Fitting a nanobody to the Mut7-C ubiquitin of Acidaminobacter

The site on this protein, the Mut7-C ubiquitin from Acidaminobacter, posed a mixed chemical problem. Nonpolar side chains from a strand, a loop and a helix lay among many carboxylates and an arginine, so a partner had to cover a greasy surface while accommodating the charges around it. All structures and effects on binding described here came from calculation, not experiment.

Target sequence: MITVKIAGGVFKDADRQGNEVVAIEWGEGTIGEVLEALGLEEKQVGAVLVQGKPKKMNHVVADGDLIQILPILSGG

Starting nanobody: QVQLQESGGGLVQPGGSLRLSCAASGLTSIIYSMGWFRQAPGKEREFVAMISLRDGSTDYADSVKGRFTISRDNGKNTVYLQMDSLKPEDTAVYYCAASPSPSPRYFRRRFIASWGQGTQVTVSS

Residues are numbered sequentially along each chain, without an antibody numbering scheme. At the start, the nanobody's CDR3 loop covered target I24, W26, V34, A37 and L38, while CDR1 and CDR2 met the polar region around target D13 and R16. Each step mutated the nanobody and was compared with the reference, the best design up to that point.

Step 1 was P102Y/F111I, both in CDR3. P102 had only grazed the target, whereas F111 had packed against target I24, W26, V34, A37 and L38. Predicted affinity was much lower. Y102 found no lasting contact and I111 kept only W26, suggesting that the shorter, branched side chain could not span the nonpolar patch.

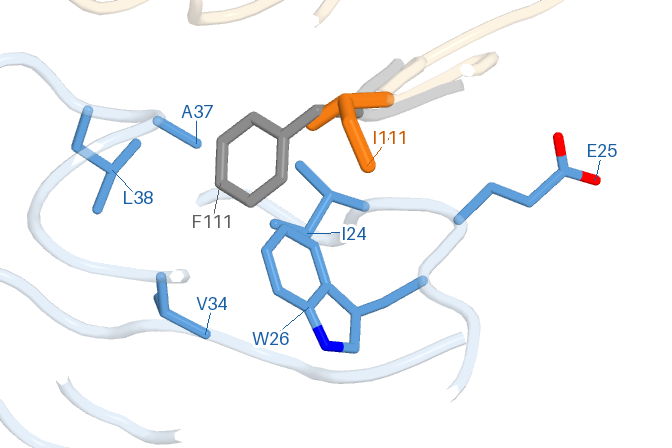
F111I beside target I24, W26, V34, A37 and L38, with the old side chain gray, the new one orange and target residues blue. The close-ups each come from a single predicted structure, whose polar contacts are dashed; the text counts only contacts that most of the models share.

Step 2 combined P102R/Y106H/R110N in CDR3. Y106 had rested on target W26, E36 and A37 and hydrogen-bonded to E36; the other two made glancing contacts. The design was predicted to bind worse. R102 gained a salt bridge to target D13 and H106 a hydrogen bond to the E33 backbone, but packing on W26 was lost. The new polar bonds may not have repaid that loss.

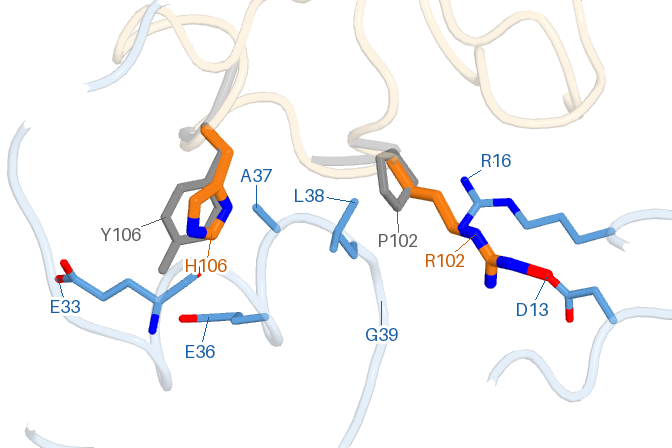
Y106H and P102R with target D13, R16, E33, E36 and A37.

In step 3, I30D/Y32Q/Y106N altered the same tyrosine and two CDR1 residues. I30 had packed on target E20, and Y32 had lain against target R16, hydrogen-bonding to it and D13. The set was computed to be strongly unfavorable. D30 and Q32 scarcely reached the target, and N106 kept a bond to E36 but left W26. Smaller polar groups probably covered too little surface.

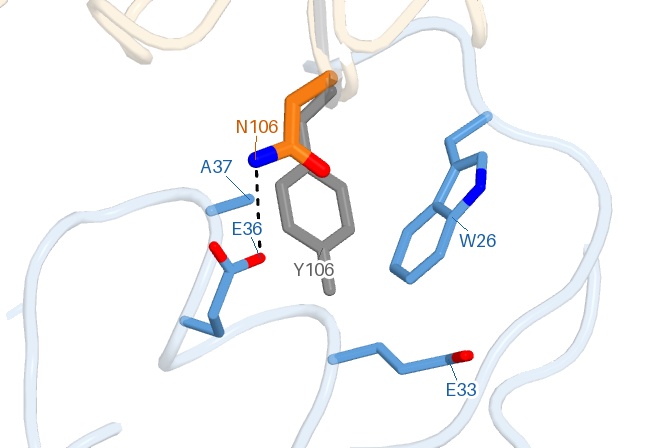
Y106N with target W26, E33, E36 and A37.

Step 4, I30A/I112N, changed the residue on target E20 and a CDR3 residue whose backbone bonded to that of target E25. It was predicted to weaken binding. The backbone bond survived, but A30 merely brushed E20, and nanobody Y32 lost its bond to D13. A looser CDR1 was one plausible cause.

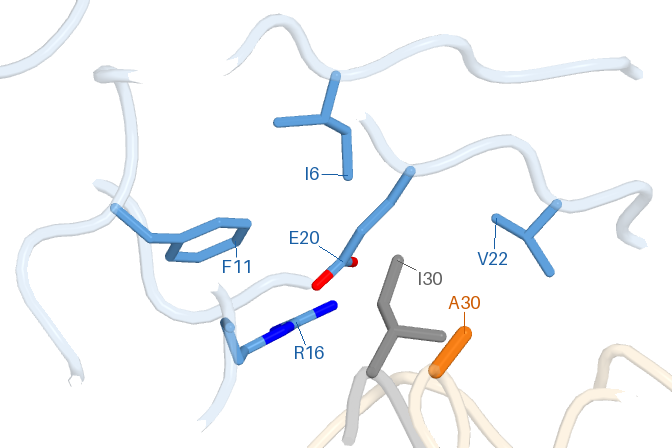
I30A with target F11, R16, E20 and V22.

Step 5 introduced I30P/F111Y, at the contacts with target E20 and the nonpolar patch. Predicted affinity fell sharply, and no reliable bound arrangement emerged. Proline may have distorted CDR1, or the tyrosine hydroxyl may have been poorly suited to nonpolar surroundings.

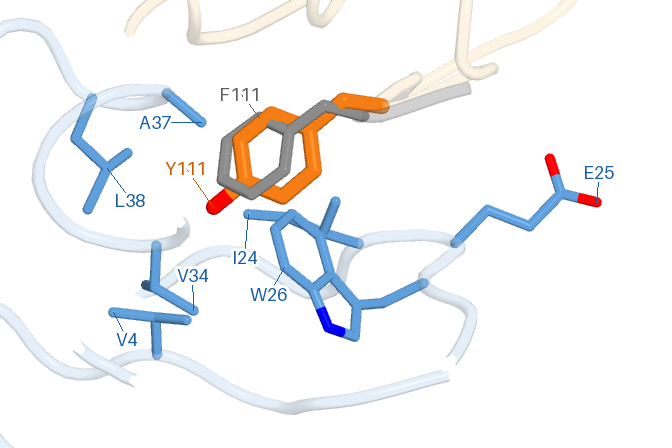
F111Y with target I24, W26, V34, A37 and L38.

Step 6 was Y32E/R110Y. Y32 had bonded to target D13 and R16, while R110 had skimmed E25 and W26. Predicted affinity was essentially unchanged, and the reference stood. E32 formed a salt bridge with R16, perhaps replacing what the tyrosine had supplied, and Y110 remained peripheral.

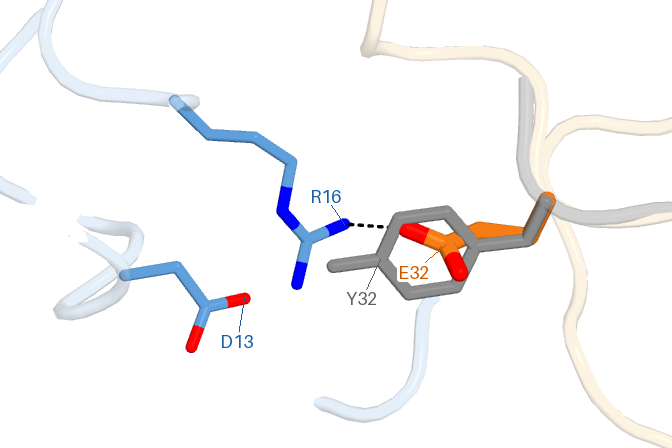
Y32E with target D13 and R16.

R105E/Y106R/F111L, in step 7, replaced an arginine paired with target E36 and both aromatic residues lying on W26. The design was predicted to bind far worse. With no trustworthy model of the complex, the loss of both rings was only a likely explanation.

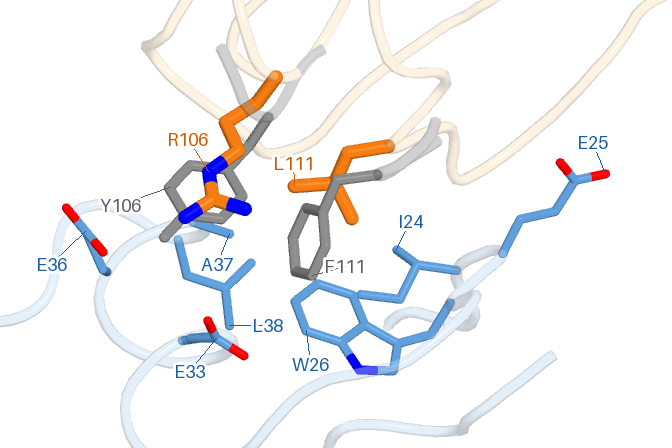
F111L and Y106R with target I24, W26, E36, A37 and L38.

Step 8, I30M/F111W, again changed the residues on target E20 and the nonpolar patch. The pair was computed to be unfavorable. M30 added target V22, and W111 kept the old contacts and added I2, but nanobody P100 lost target L38 and Y32 lost its bond to D13. The bulkier ring may have displaced its neighbors.

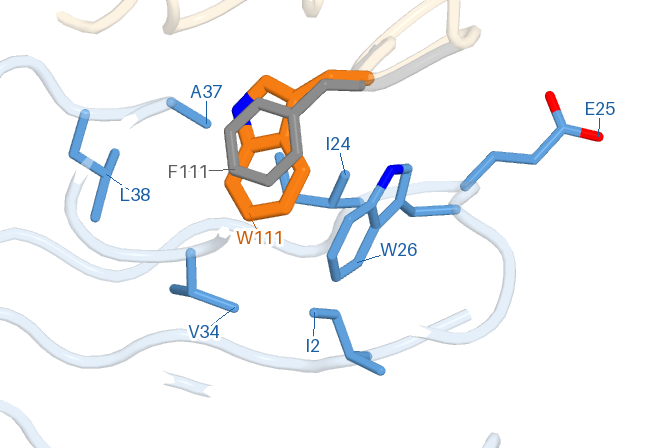
F111W with target I2, I24, W26, V34, A37 and L38.

Step 9 made R109M/A113K in CDR3. R109 had formed a salt bridge with target E33 and a backbone hydrogen bond to W26; A113 had lightly touched V22 and A23. The mutations were predicted to weaken binding greatly, and the nanobody could not be placed with confidence. Removing a positive charge from this acidic edge may have contributed.

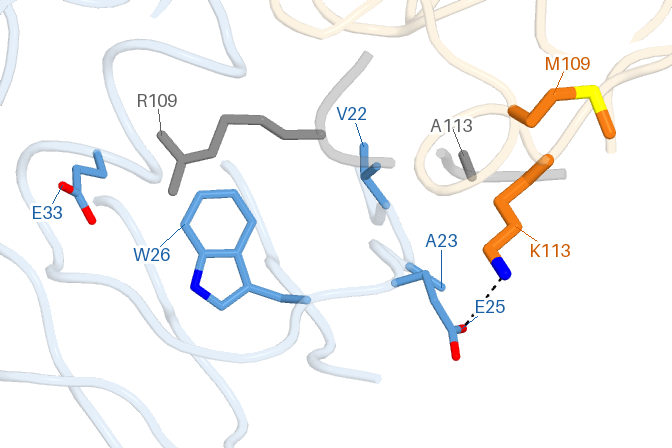
A113K and R109M with target V22, A23, W26 and E33.

In step 10, Y106P/F111Y changed the two rings that shared target W26 and A37. Predicted affinity was far lower, with no dependable binding geometry. Proline removed a ring and restricted the backbone, and the hydroxyl at 111 was again a possible liability.

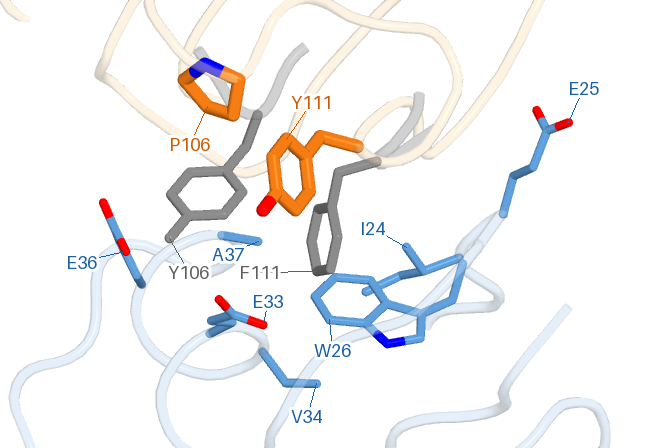
F111Y and Y106P with target I24, W26, V34, E36 and A37.

Step 11 was S101I/R109H. In CDR3, S101 had hydrogen-bonded to the backbone of target A37, and R109 had paired with E33. The result was computed to be very unfavorable, and the bound position was uncertain. Isoleucine has no hydroxyl and histidine is short and mostly neutral, so both polar links may have failed.

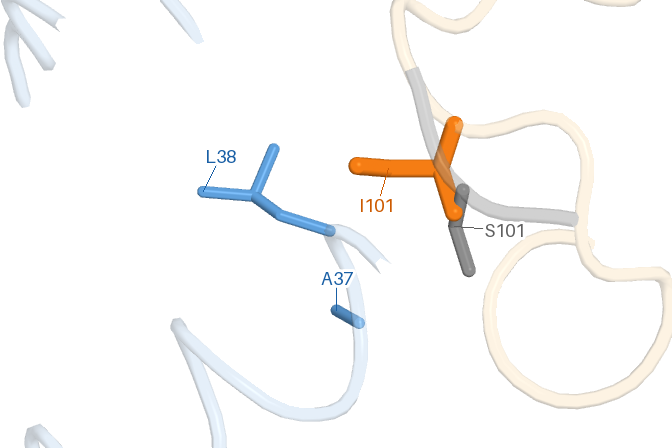
S101I with target A37 and L38.

Step 12, Y32R/R105E, exchanged the tyrosine bonded to target D13 and R16 and the arginine paired with target E36. The design was predicted to bind better and became the reference. R32 formed salt bridges with D13 and D15 while packing on R16, despite their shared charge. E105 gave up its salt bridge and sat near the like-charged E36. The gain plausibly came from R32, although the mutations were not separated.

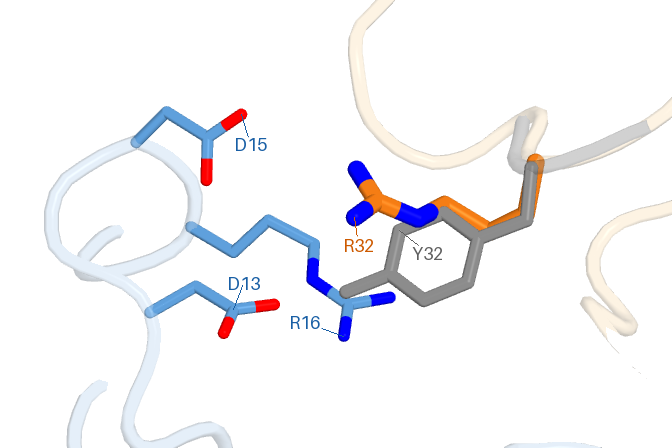
Y32R with target D13, D15 and R16.

Step 13 applied R32K/S101N/F111L to this reference, at residues that had engaged target D13 and D15, the A37 backbone and the nonpolar patch, respectively. Predicted affinity dropped steeply, and no convincing complex was found. Lysine preserved the charge, so the cause probably lay in side-chain shape or hydrogen bonding at one or more of these positions.

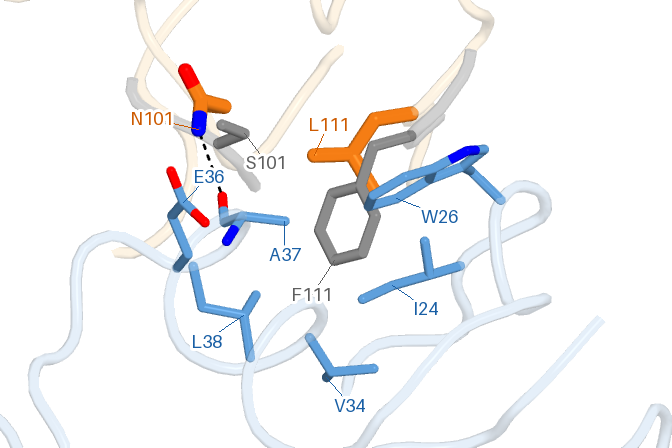
F111L and S101N with target I24, W26, A37 and L38.

Step 14 was S52L/Y106F/R110G. S52, in CDR2, had made no stable contact, Y106 had packed on target W26, E36 and A37 and bonded to E36, and R110 had been marginal. The set was predicted to strengthen binding and was carried forward. F106 kept the packing without the hydroxyl, suggesting that the ring was the useful part. L52 and G110 gained no contacts, and CDR1 lost several, including the salt bridge from R32 to target D13. The contacts did not explain the improvement.

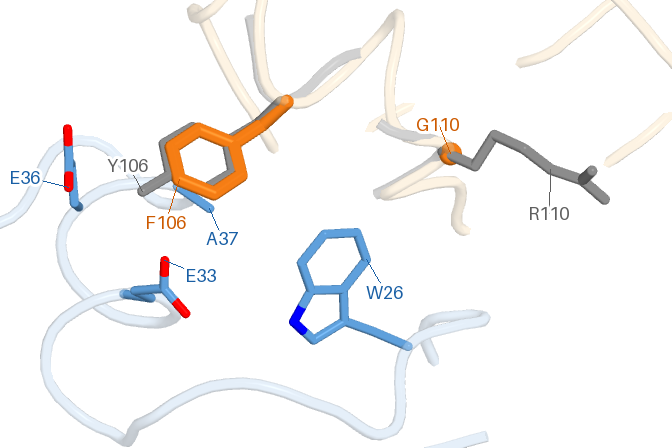
Y106F and R110G with target W26, E33, E36 and A37.

Step 15 made R32Y/S101A. R32 now hydrogen-bonded to the backbone of target L38, and S101 to that of A37. The pair was computed to be unfavorable. Y32 packed on and bonded to target R16, but A101 hardly touched A37. Losing both links to the end of the target helix probably outweighed the gains.

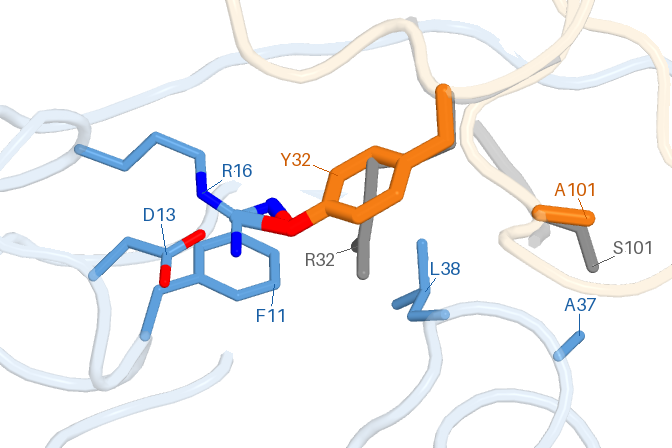
R32Y and S101A with target D13, R16, A37 and L38.

Step 16 combined P102T/R109V/F111W. P102 had packed on target G39, R109 had lain on W26 and now paired with E28, and F111 had covered the nonpolar patch. The design was predicted to bind much worse. W111 still covered the patch, but T102 only brushed A37 and V109 had no persistent contact, making the loss of arginine a likely contributor.

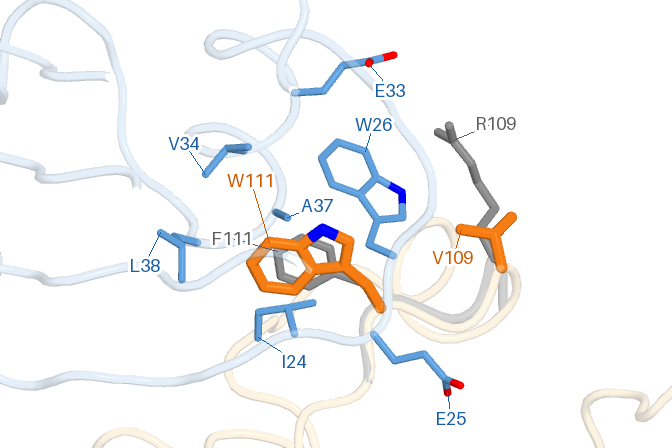
F111W and R109V with target I24, W26, V34, A37 and L38.

The best design was therefore that of step 14, carrying Y32R/S52L/R105E/Y106F/R110G. Its interface was modelled with confidence, and its predicted affinity was far higher than at the start.

Final nanobody: QVQLQESGGGLVQPGGSLRLSCAASGLTSIIRSMGWFRQAPGKEREFVAMILLRDGSTDYADSVKGRFTISRDNGKNTVYLQMDSLKPEDTAVYYCAASPSPSPEFFRRGFIASWGQGTQVTVSS

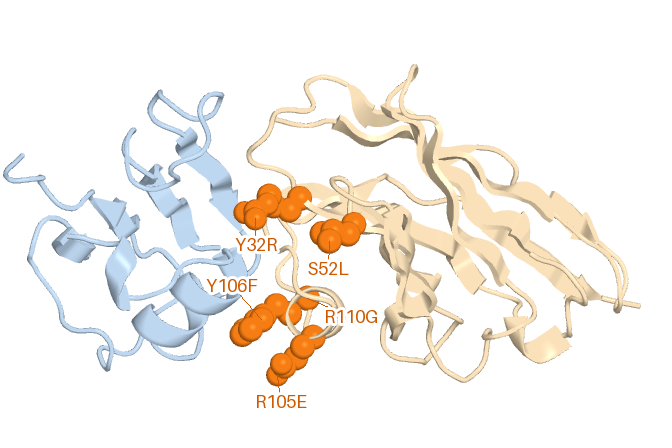
The final complex, with the target pale blue, the nanobody pale orange and side chains that differ from the start as orange spheres.

The predictions favored a nonpolar CDR3 core, with F111 on target I24, W26, A37 and L38, a phenyl ring at 106 on W26 and A37, and P100 on I24 and L38. Around it they favored R109 reaching a target carboxylate, the small hydroxyl-bearing S101 at the A37 backbone, and I30 and R32 in CDR1. Nanobody R54 paired with target D13, and the I112 backbone and W115 held E25, though those bonds were never removed to test them. Position 110 accepted very different residues, and the salt bridge from 105 was dispensable.

Designs were predicted to bind worse whenever they replaced F111, R109, S101 or I30, or put anything but phenylalanine or tyrosine at 106. Because mutations always came in groups, these preferences remained inferences. Together they argued against trading close packing on the target's W26 patch for extra bulk or additional polar bonds.